A nanobody against a bacterial RelE/ParE family toxin

Target, a type II toxin-antitoxin system RelE/ParE family toxin: MPETRVIFFQDDRGEVPVLKWLNKLLKQDRKGYANCIARIEQLAEYGFELRRPAADFLRDGIYELRAKHIRVQYRILYFFHGQNVVILAHAIIKEDNQVPEREIDLALTYKNLFILNSEVHTYIESEEETDEEN

Starting nanobody: QVQLQESGGGLVQAGGSLRLSCAASGRTISNFRVGWYRQAPGKERELVATIYKEDATYYADSVRGRFTIARDNAKNTVYLQMNSLNPEDTAVYYCNAGKSGTFSPGGPHYWGQGTQVTVSS

Structure prediction before any mutation:
Amino acid sequence: MPETRVIFFQDDRGEVPVLKWLNKLLKQDRKGYANCIARIEQLAEYGFELRRPAADFLRDGIYELRAKHIRVQYRILYFFHGQNVVILAHAIIKEDNQVPEREIDLALTYKNLFILNSEVHTYIESEEETDEEN
Amino acid sequence: QVQLQESGGGLVQAGGSLRLSCAASGRTISNFRVGWYRQAPGKERELVATIYKEDATYYADSVRGRFTIARDNAKNTVYLQMNSLNPEDTAVYYCNAGKSGTFSPGGPHYWGQGTQVTVSS
Repeated sequence: MPETRVIFFQDDRGEVPVLKWLNKLLKQDRKGYANCIARIEQLAEYGFELRRPAADFLRDGIYELRAKHIRVQYRILYFFHGQNVVILAHAIIKEDNQVPEREIDLALTYKNLFILNSEVHTYIESEEETDEEN
Repeated sequence: QVQLQESGGGLVQAGGSLRLSCAASGRTISNFRVGWYRQAPGKERELVATIYKEDATYYADSVRGRFTIARDNAKNTVYLQMNSLNPEDTAVYYCNAGKSGTFSPGGPHYWGQGTQVTVSS
């Protein structure tokens, strides 16, 4: 079975919203961070086969990846590019019964940008940057 | 370039304990994601436990409360302490380490050769 490639969306300024959000979460809630990363790894393994309770469809091709720690619920909004690629677009801490419409709209904006020029909006980790973190 | 060497596997009776080691050479792995995976004959490889940067940890439900993953940066080594072992834990255990916190399946990561754990009843 082909693995699903998981890609972080990169915006026009070079920022990587989901990665930035994950780095902040790491400092605030290590268990929440670990649970989110484990869900991303499951998404890479199962792709479009991933179902409730780990993932669900929202609208307009935007899906939610679900994680939690204690009472804090996390959502990572993503979309598919073909059958074997997933783009992580936007992440939130869910405070209401539903993901707010504005958050879905932001993810959809990122999806539309990616469709127009996927190479510009694909985050690629550099070898040089990785070495500096060691 | 990172090379990973697992050790600590062996034969143990049910209820026993083992500690697996994943020793890295070539580069420090203090900021790497390091995970333990296992694969029994005829079964798919499964994630067992992962330690992330800043020592955030994740455990599969099947091992939660019995296994503990820990990092020793002074020895550039990650350990998996396995307690209360049962025959279903029998598998080849593999260590996997990825640079930085990136989790793309196509990103650079390294695998060890594996160490056999056999739990007899």

The site is a largely helical face of the target, including L19, L26, R30, Y33, A34, I37 and E41, bordered by strand residues R5, V6 and F8 and acidic E125 and E128. Numbering is sequential along each chain, not by an antibody scheme. Every structure and binding verdict here is computed, and none is measured. Each variant is built on and compared with the best design so far, the incumbent. The starting nanobody has no reliable modelled pose.

G98R, in CDR3, is predicted to make a far better binder than the starting design. A pose emerges, with the arginine just grazing target E41. Opposite charges may help orient the binder, but so light a contact does not explain so large a gain. G98R is carried forward.

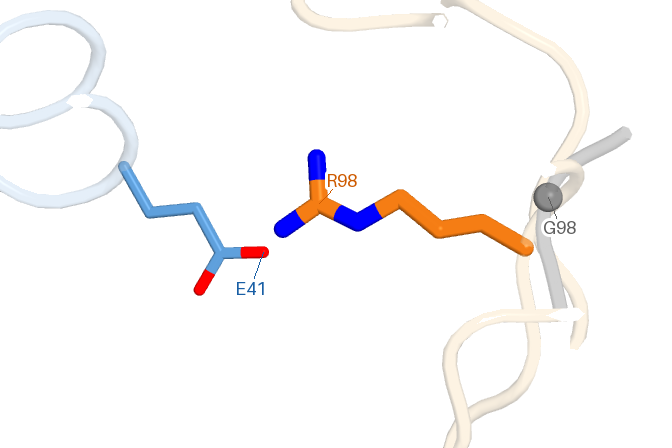
G98R beside target E41, with the old side chain in gray, the new one in orange and target residues in blue. Here and below, any dashes link polar atoms that lie close in one sampled model; the text goes by what most predictions agree on, which may be fewer bonds.

S30K, in CDR1, is predicted to be about equivalent to the incumbent. The serine has no lasting contact, while the lysine rests against target N134. Touching the very end of the target chain apparently adds little, and the serine stays.

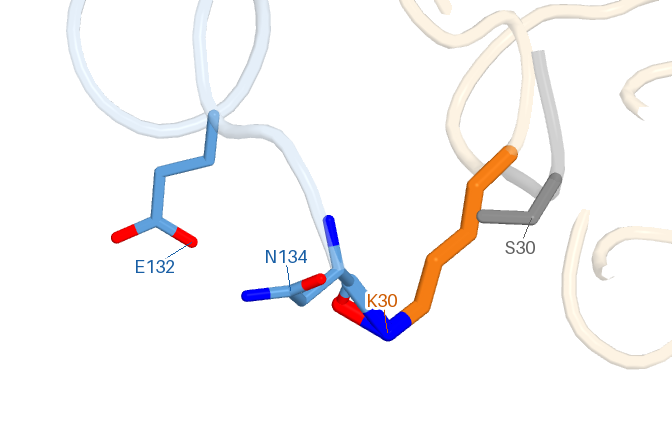
S30K with target E132 and N134.

The Y52D+D55L+F103M variant is predicted to bind far less avidly than the incumbent, and has no dependable pose. In the incumbent, CDR2's Y52 lies against target A34, I37 and E41 and hydrogen-bonds to E41, while D55 brushes target R30. CDR3's F103 sits among target V6, F8, I37, I40 and E41. Removing both rings from this largely nonpolar surface is a plausible cause, though the substitutions cannot be judged separately.

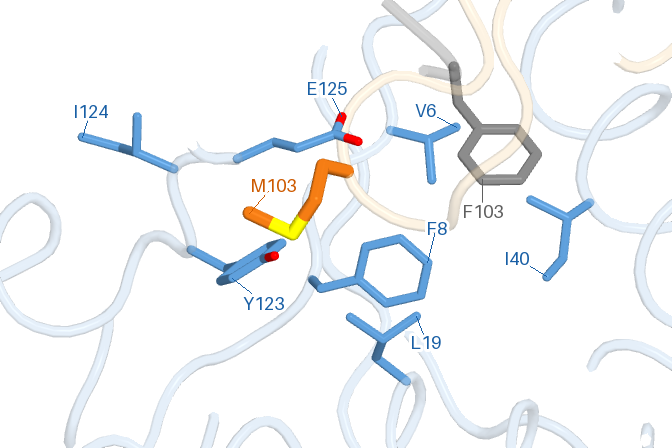
F103M, overlaid on the earlier design's pose, with target V6, F8, L19 and I40.

The G101Y variant is modelled as engaging the target far more strongly than the incumbent does. This CDR3 glycine only skims target E125. The tyrosine nestles against target F8, L19, Y33 and I37 and hydrogen-bonds to N23 and Y33, while its backbone bonds to E125. A ring with a polar tip seems well suited to this hydrophobic patch and its polar rim. Elsewhere, binder R27 gains a salt bridge to target E127, and binder T57 loses a hydrogen bond to target K31. G101Y joins the incumbent.

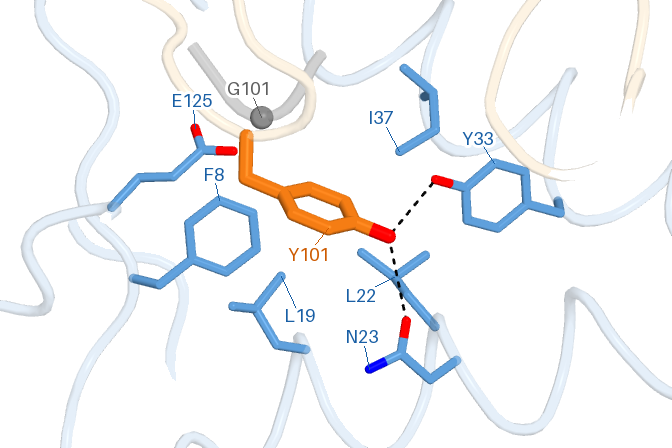
G101Y with target F8, L19, N23, Y33, I37 and E125.

Given T102Y, the variant is expected to fall short of the incumbent. The CDR3 threonine hydrogen-bonds to target E125, whereas the tyrosine merely leans on it. Binder F103 also loses its backbone pairing with target V6, suggesting that the added bulk disturbs the loop. A new salt bridge from binder R98 to target E41 does not make up the difference.

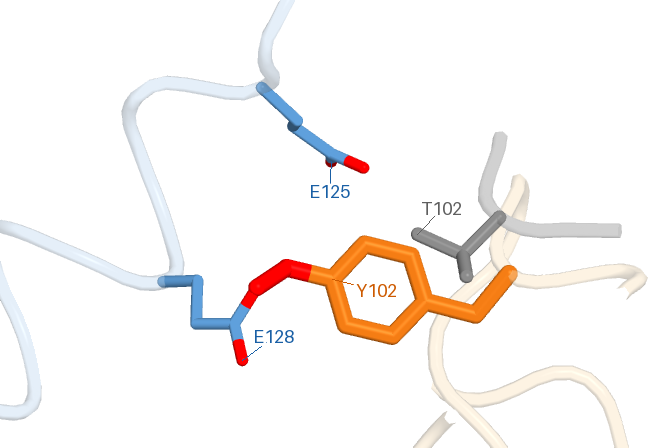
T102Y with target E125 and E128.

N31G+Y52K+G106L is predicted to give a far worse binder than the incumbent, and no convincing pose is found. Binder N31 has no regular contact to lose and G106 only brushes target E3, but Y52 covers target Y33, A34 and I37 and bonds to E41. That makes the tyrosine the leading suspect, although replacing or adding a glycine can also alter a loop.

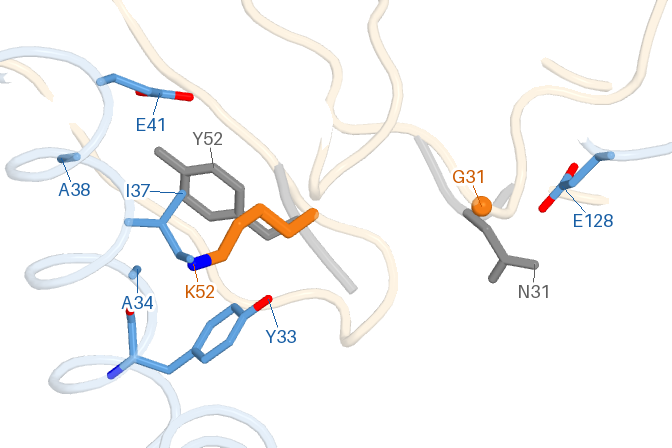
Y52K and N31G, overlaid on the earlier design's pose, with target Y33, A34, I37, E41 and E128.

Y52R+K53R+S100Y, set against the incumbent, is computed to be far worse. The pose shifts, and binder R52 hardly reaches target I37. Position 53 loses its contact with target L26, and position 100 its backbone hydrogen bond to target E125. Again the variant lacks Y52, whose flat ring probably fits this helix better than a flexible charged chain, but the other substitutions may share the cost.

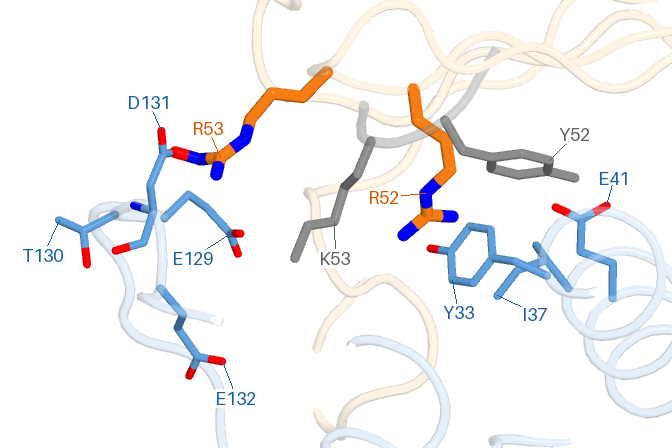
Y52R and K53R with target Y33, I37, E41 and E129 through E132.

The F32Y+R33Y+P105R variant is predicted to bind less avidly than the incumbent. Binder position 32 stays clear of the target. Binder position 33 trades a salt bridge with target E41 for contact with target I37 and a hydrogen bond to the target's own Y33. Binder position 105 leaves target E3 and T4 for a salt bridge with E45. Meanwhile binder Y52 comes away from target Y33, and binder R27 from target E127. With gains and losses so mixed, the contacts single out no cause.

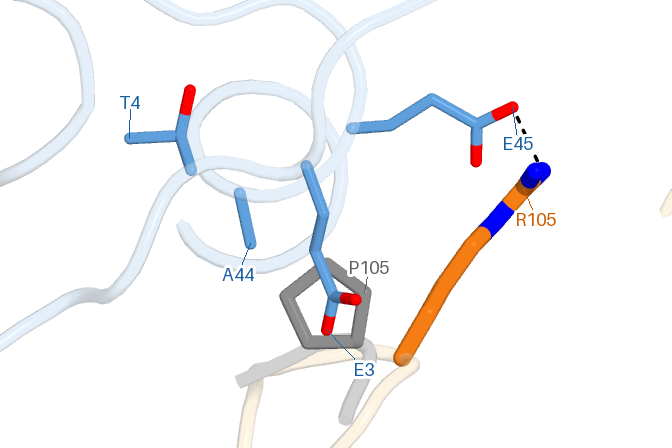
P105R with target E3, T4, A44 and E45.

The R33F+K53L+P105R variant is modelled as engaging the target more strongly than the incumbent does. Binder F33 gives up the arginine's salt bridge to target E41 and settles on I37, while binder R98 now pairs with E41. Binder L53 keeps the lysine's contact with target L26, and R105 only grazes target E3, where proline lay against E3 and T4. Nonpolar side chains facing isoleucine and leucine are a reasonable explanation, though no substitution is isolated and some contacts with target E125 and E127 are lost. All three are carried forward.

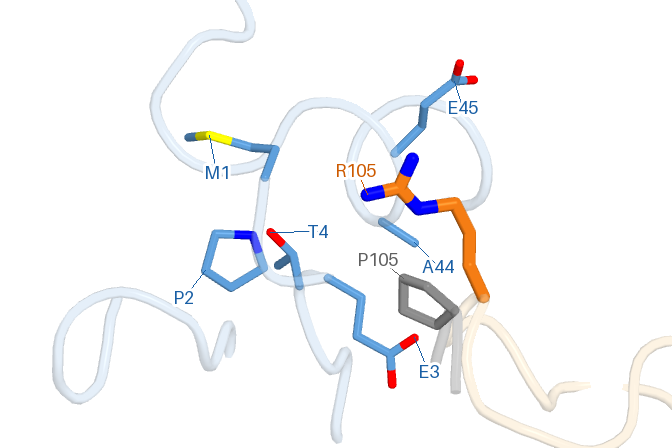
P105R with target M1 through T4, A44 and E45.

Given A56W, the variant is expected to fall far short of the incumbent. The CDR2 alanine fits against target R30 and Y33, and with tryptophan there is no trustworthy pose. The space probably cannot hold a large ring.

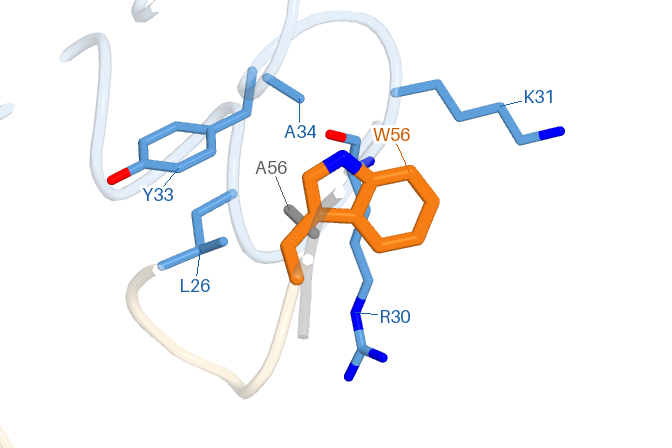
A56W with target L26, R30, K31, Y33 and A34.

K99H+Y101G+R105P is predicted to make a far worse binder than the incumbent. Binder position 99 loses a faint touch on target E128, and position 105 remains marginal near target E3. Position 101 gives up target F8, L19, Y33 and I37 and just skims E125. Since G101Y alone brought a large predicted gain, its reversal probably accounts for most of the drop.

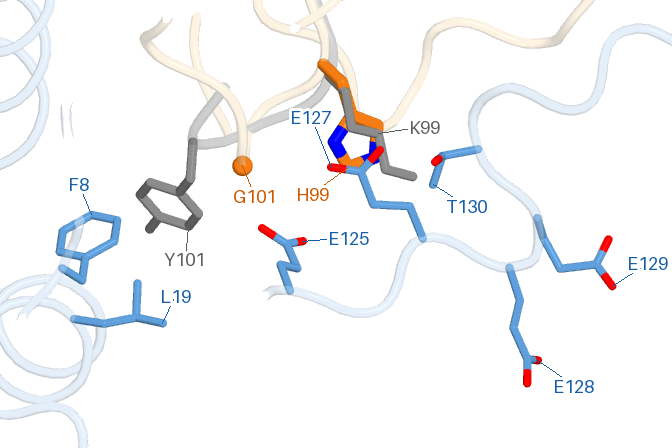
Y101G and K99H with target F8, L19, E125 and E128.

T102A+S104K+R105Y is computed to be roughly level with the incumbent. Binder position 102 now has no persistent contact as either threonine or alanine. Binder K104 exchanges the serine's contact with target R5 for a salt bridge to E45, and Y105 spreads over target E3, T4 and R5, but binder F103 loses target I37. Gains at the edge may offset a loss at the center. The incumbent stands.

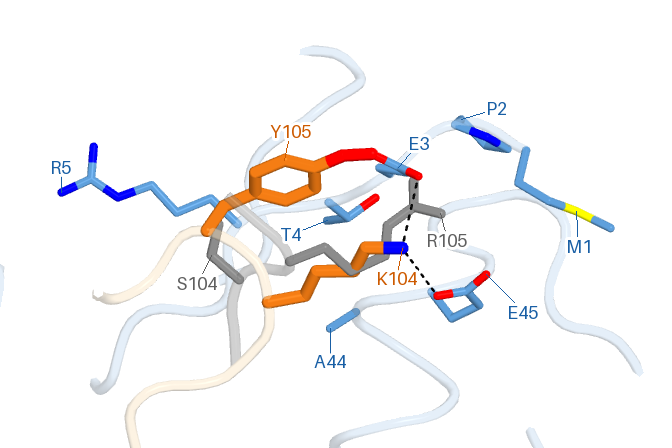
S104K and R105Y with target E3, T4, R5 and E45.

The Y101L variant is expected to bind less avidly than the incumbent. Leucine retains target F8 and contacts E125, but loses L19, I37 and Y33, including the hydrogen bond. Hydrophobicity alone seems insufficient without tyrosine's reach and hydroxyl.

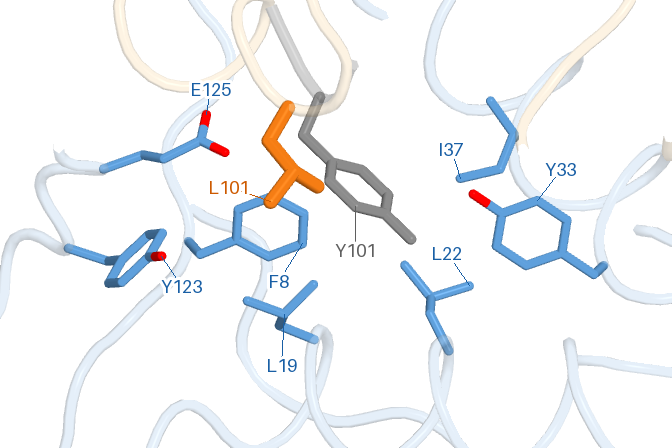
Y101L with target F8, L19, Y33, I37 and E125.

The R98G variant is modelled as engaging the target about as strongly as the incumbent does. The salt bridge to target E41 disappears, and glycine puts nothing in its place. The arginine that mattered so much at the outset appears dispensable here, perhaps because Y101 and other later additions now hold the pose. With no predicted gain from the change, R98 stays.

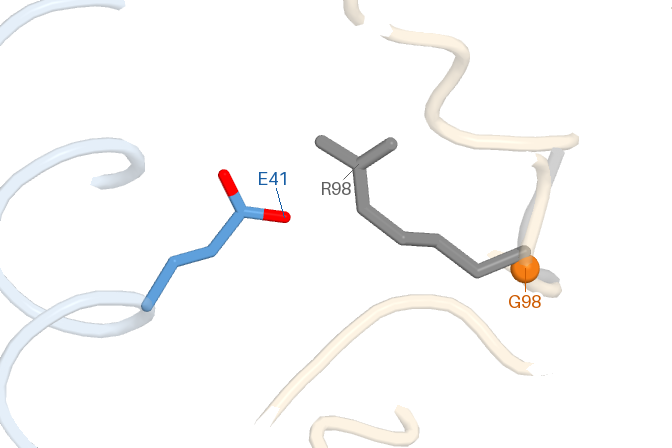
R98G beside target E41.

Given S104R, the variant is expected to roughly equal the incumbent. Like the serine, the arginine lies against target R5, but it brings like charges together. Binder F103 gains backbone pairing with target V6, which may balance the repulsion. The serine is retained.

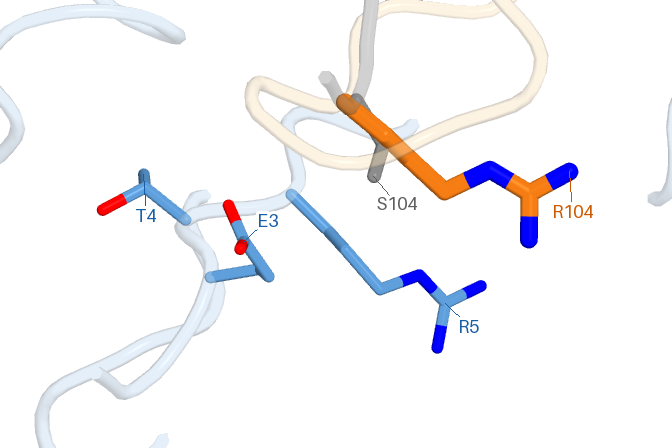
S104R with target E3, T4 and R5.

A56E is predicted to give a far worse binder than the incumbent. The glutamate forms a salt bridge with target R30 but loses the alanine's contact with target Y33. Together with A56W, this suggests a tight spot where small size matters more than a matching charge.

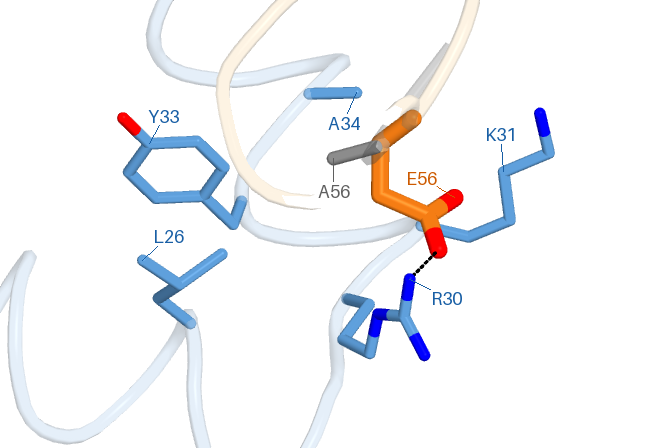
A56E with target L26, R30, K31, Y33 and A34.

The best design overall carries R33F+K53L+G98R+G101Y+P105R. It has a confidently modelled interface and is predicted to bind far better than the start.

Final nanobody: QVQLQESGGGLVQAGGSLRLSCAASGRTISNFFVGWYRQAPGKERELVATIYLEDATYYADSVRGRFTIARDNAKNTVYLQMNSLNPEDTAVYYCNARKSYTFSRGGPHYWGQGTQVTVSS

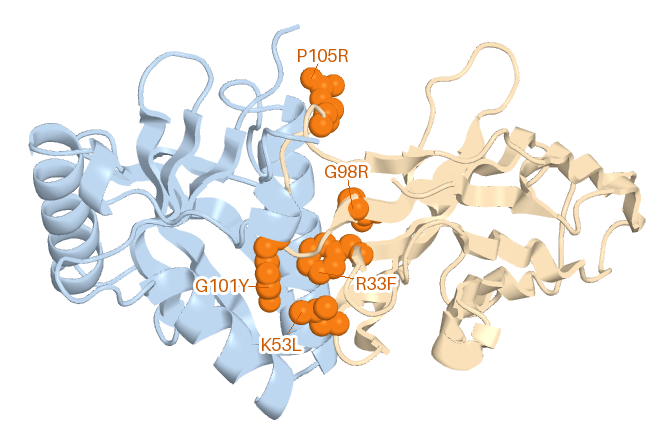
The final complex, with the target in pale blue, the binder in pale orange and side chains that differ from the start as orange spheres.

The predictions favor aromatic coverage of the nonpolar surface around target F8 and I37. The clearest preference is tyrosine at binder position 101, spanning target F8, L19, Y33 and I37 and hydrogen-bonding to Y33. Binder F103 covers target V6, F8, I37 and I40, and binder Y52 covers target A34 and I37 while bonding to E41. Both look worth keeping, though neither is tested alone. Binder F33 against target I37 and binder L53 against target L26 are favored as part of a group, and binder position 56 appears to need a small side chain like alanine.

Salt bridges seem secondary. Binder R98 helps a weak design but is optional later, and new charged contacts from binder position 104 bring no net predicted gain. The predictions argue against bulk at binder positions 56 and 102, glutamate at 56, smaller side chains at 101, and variants that put a charge in place of the ring at 52.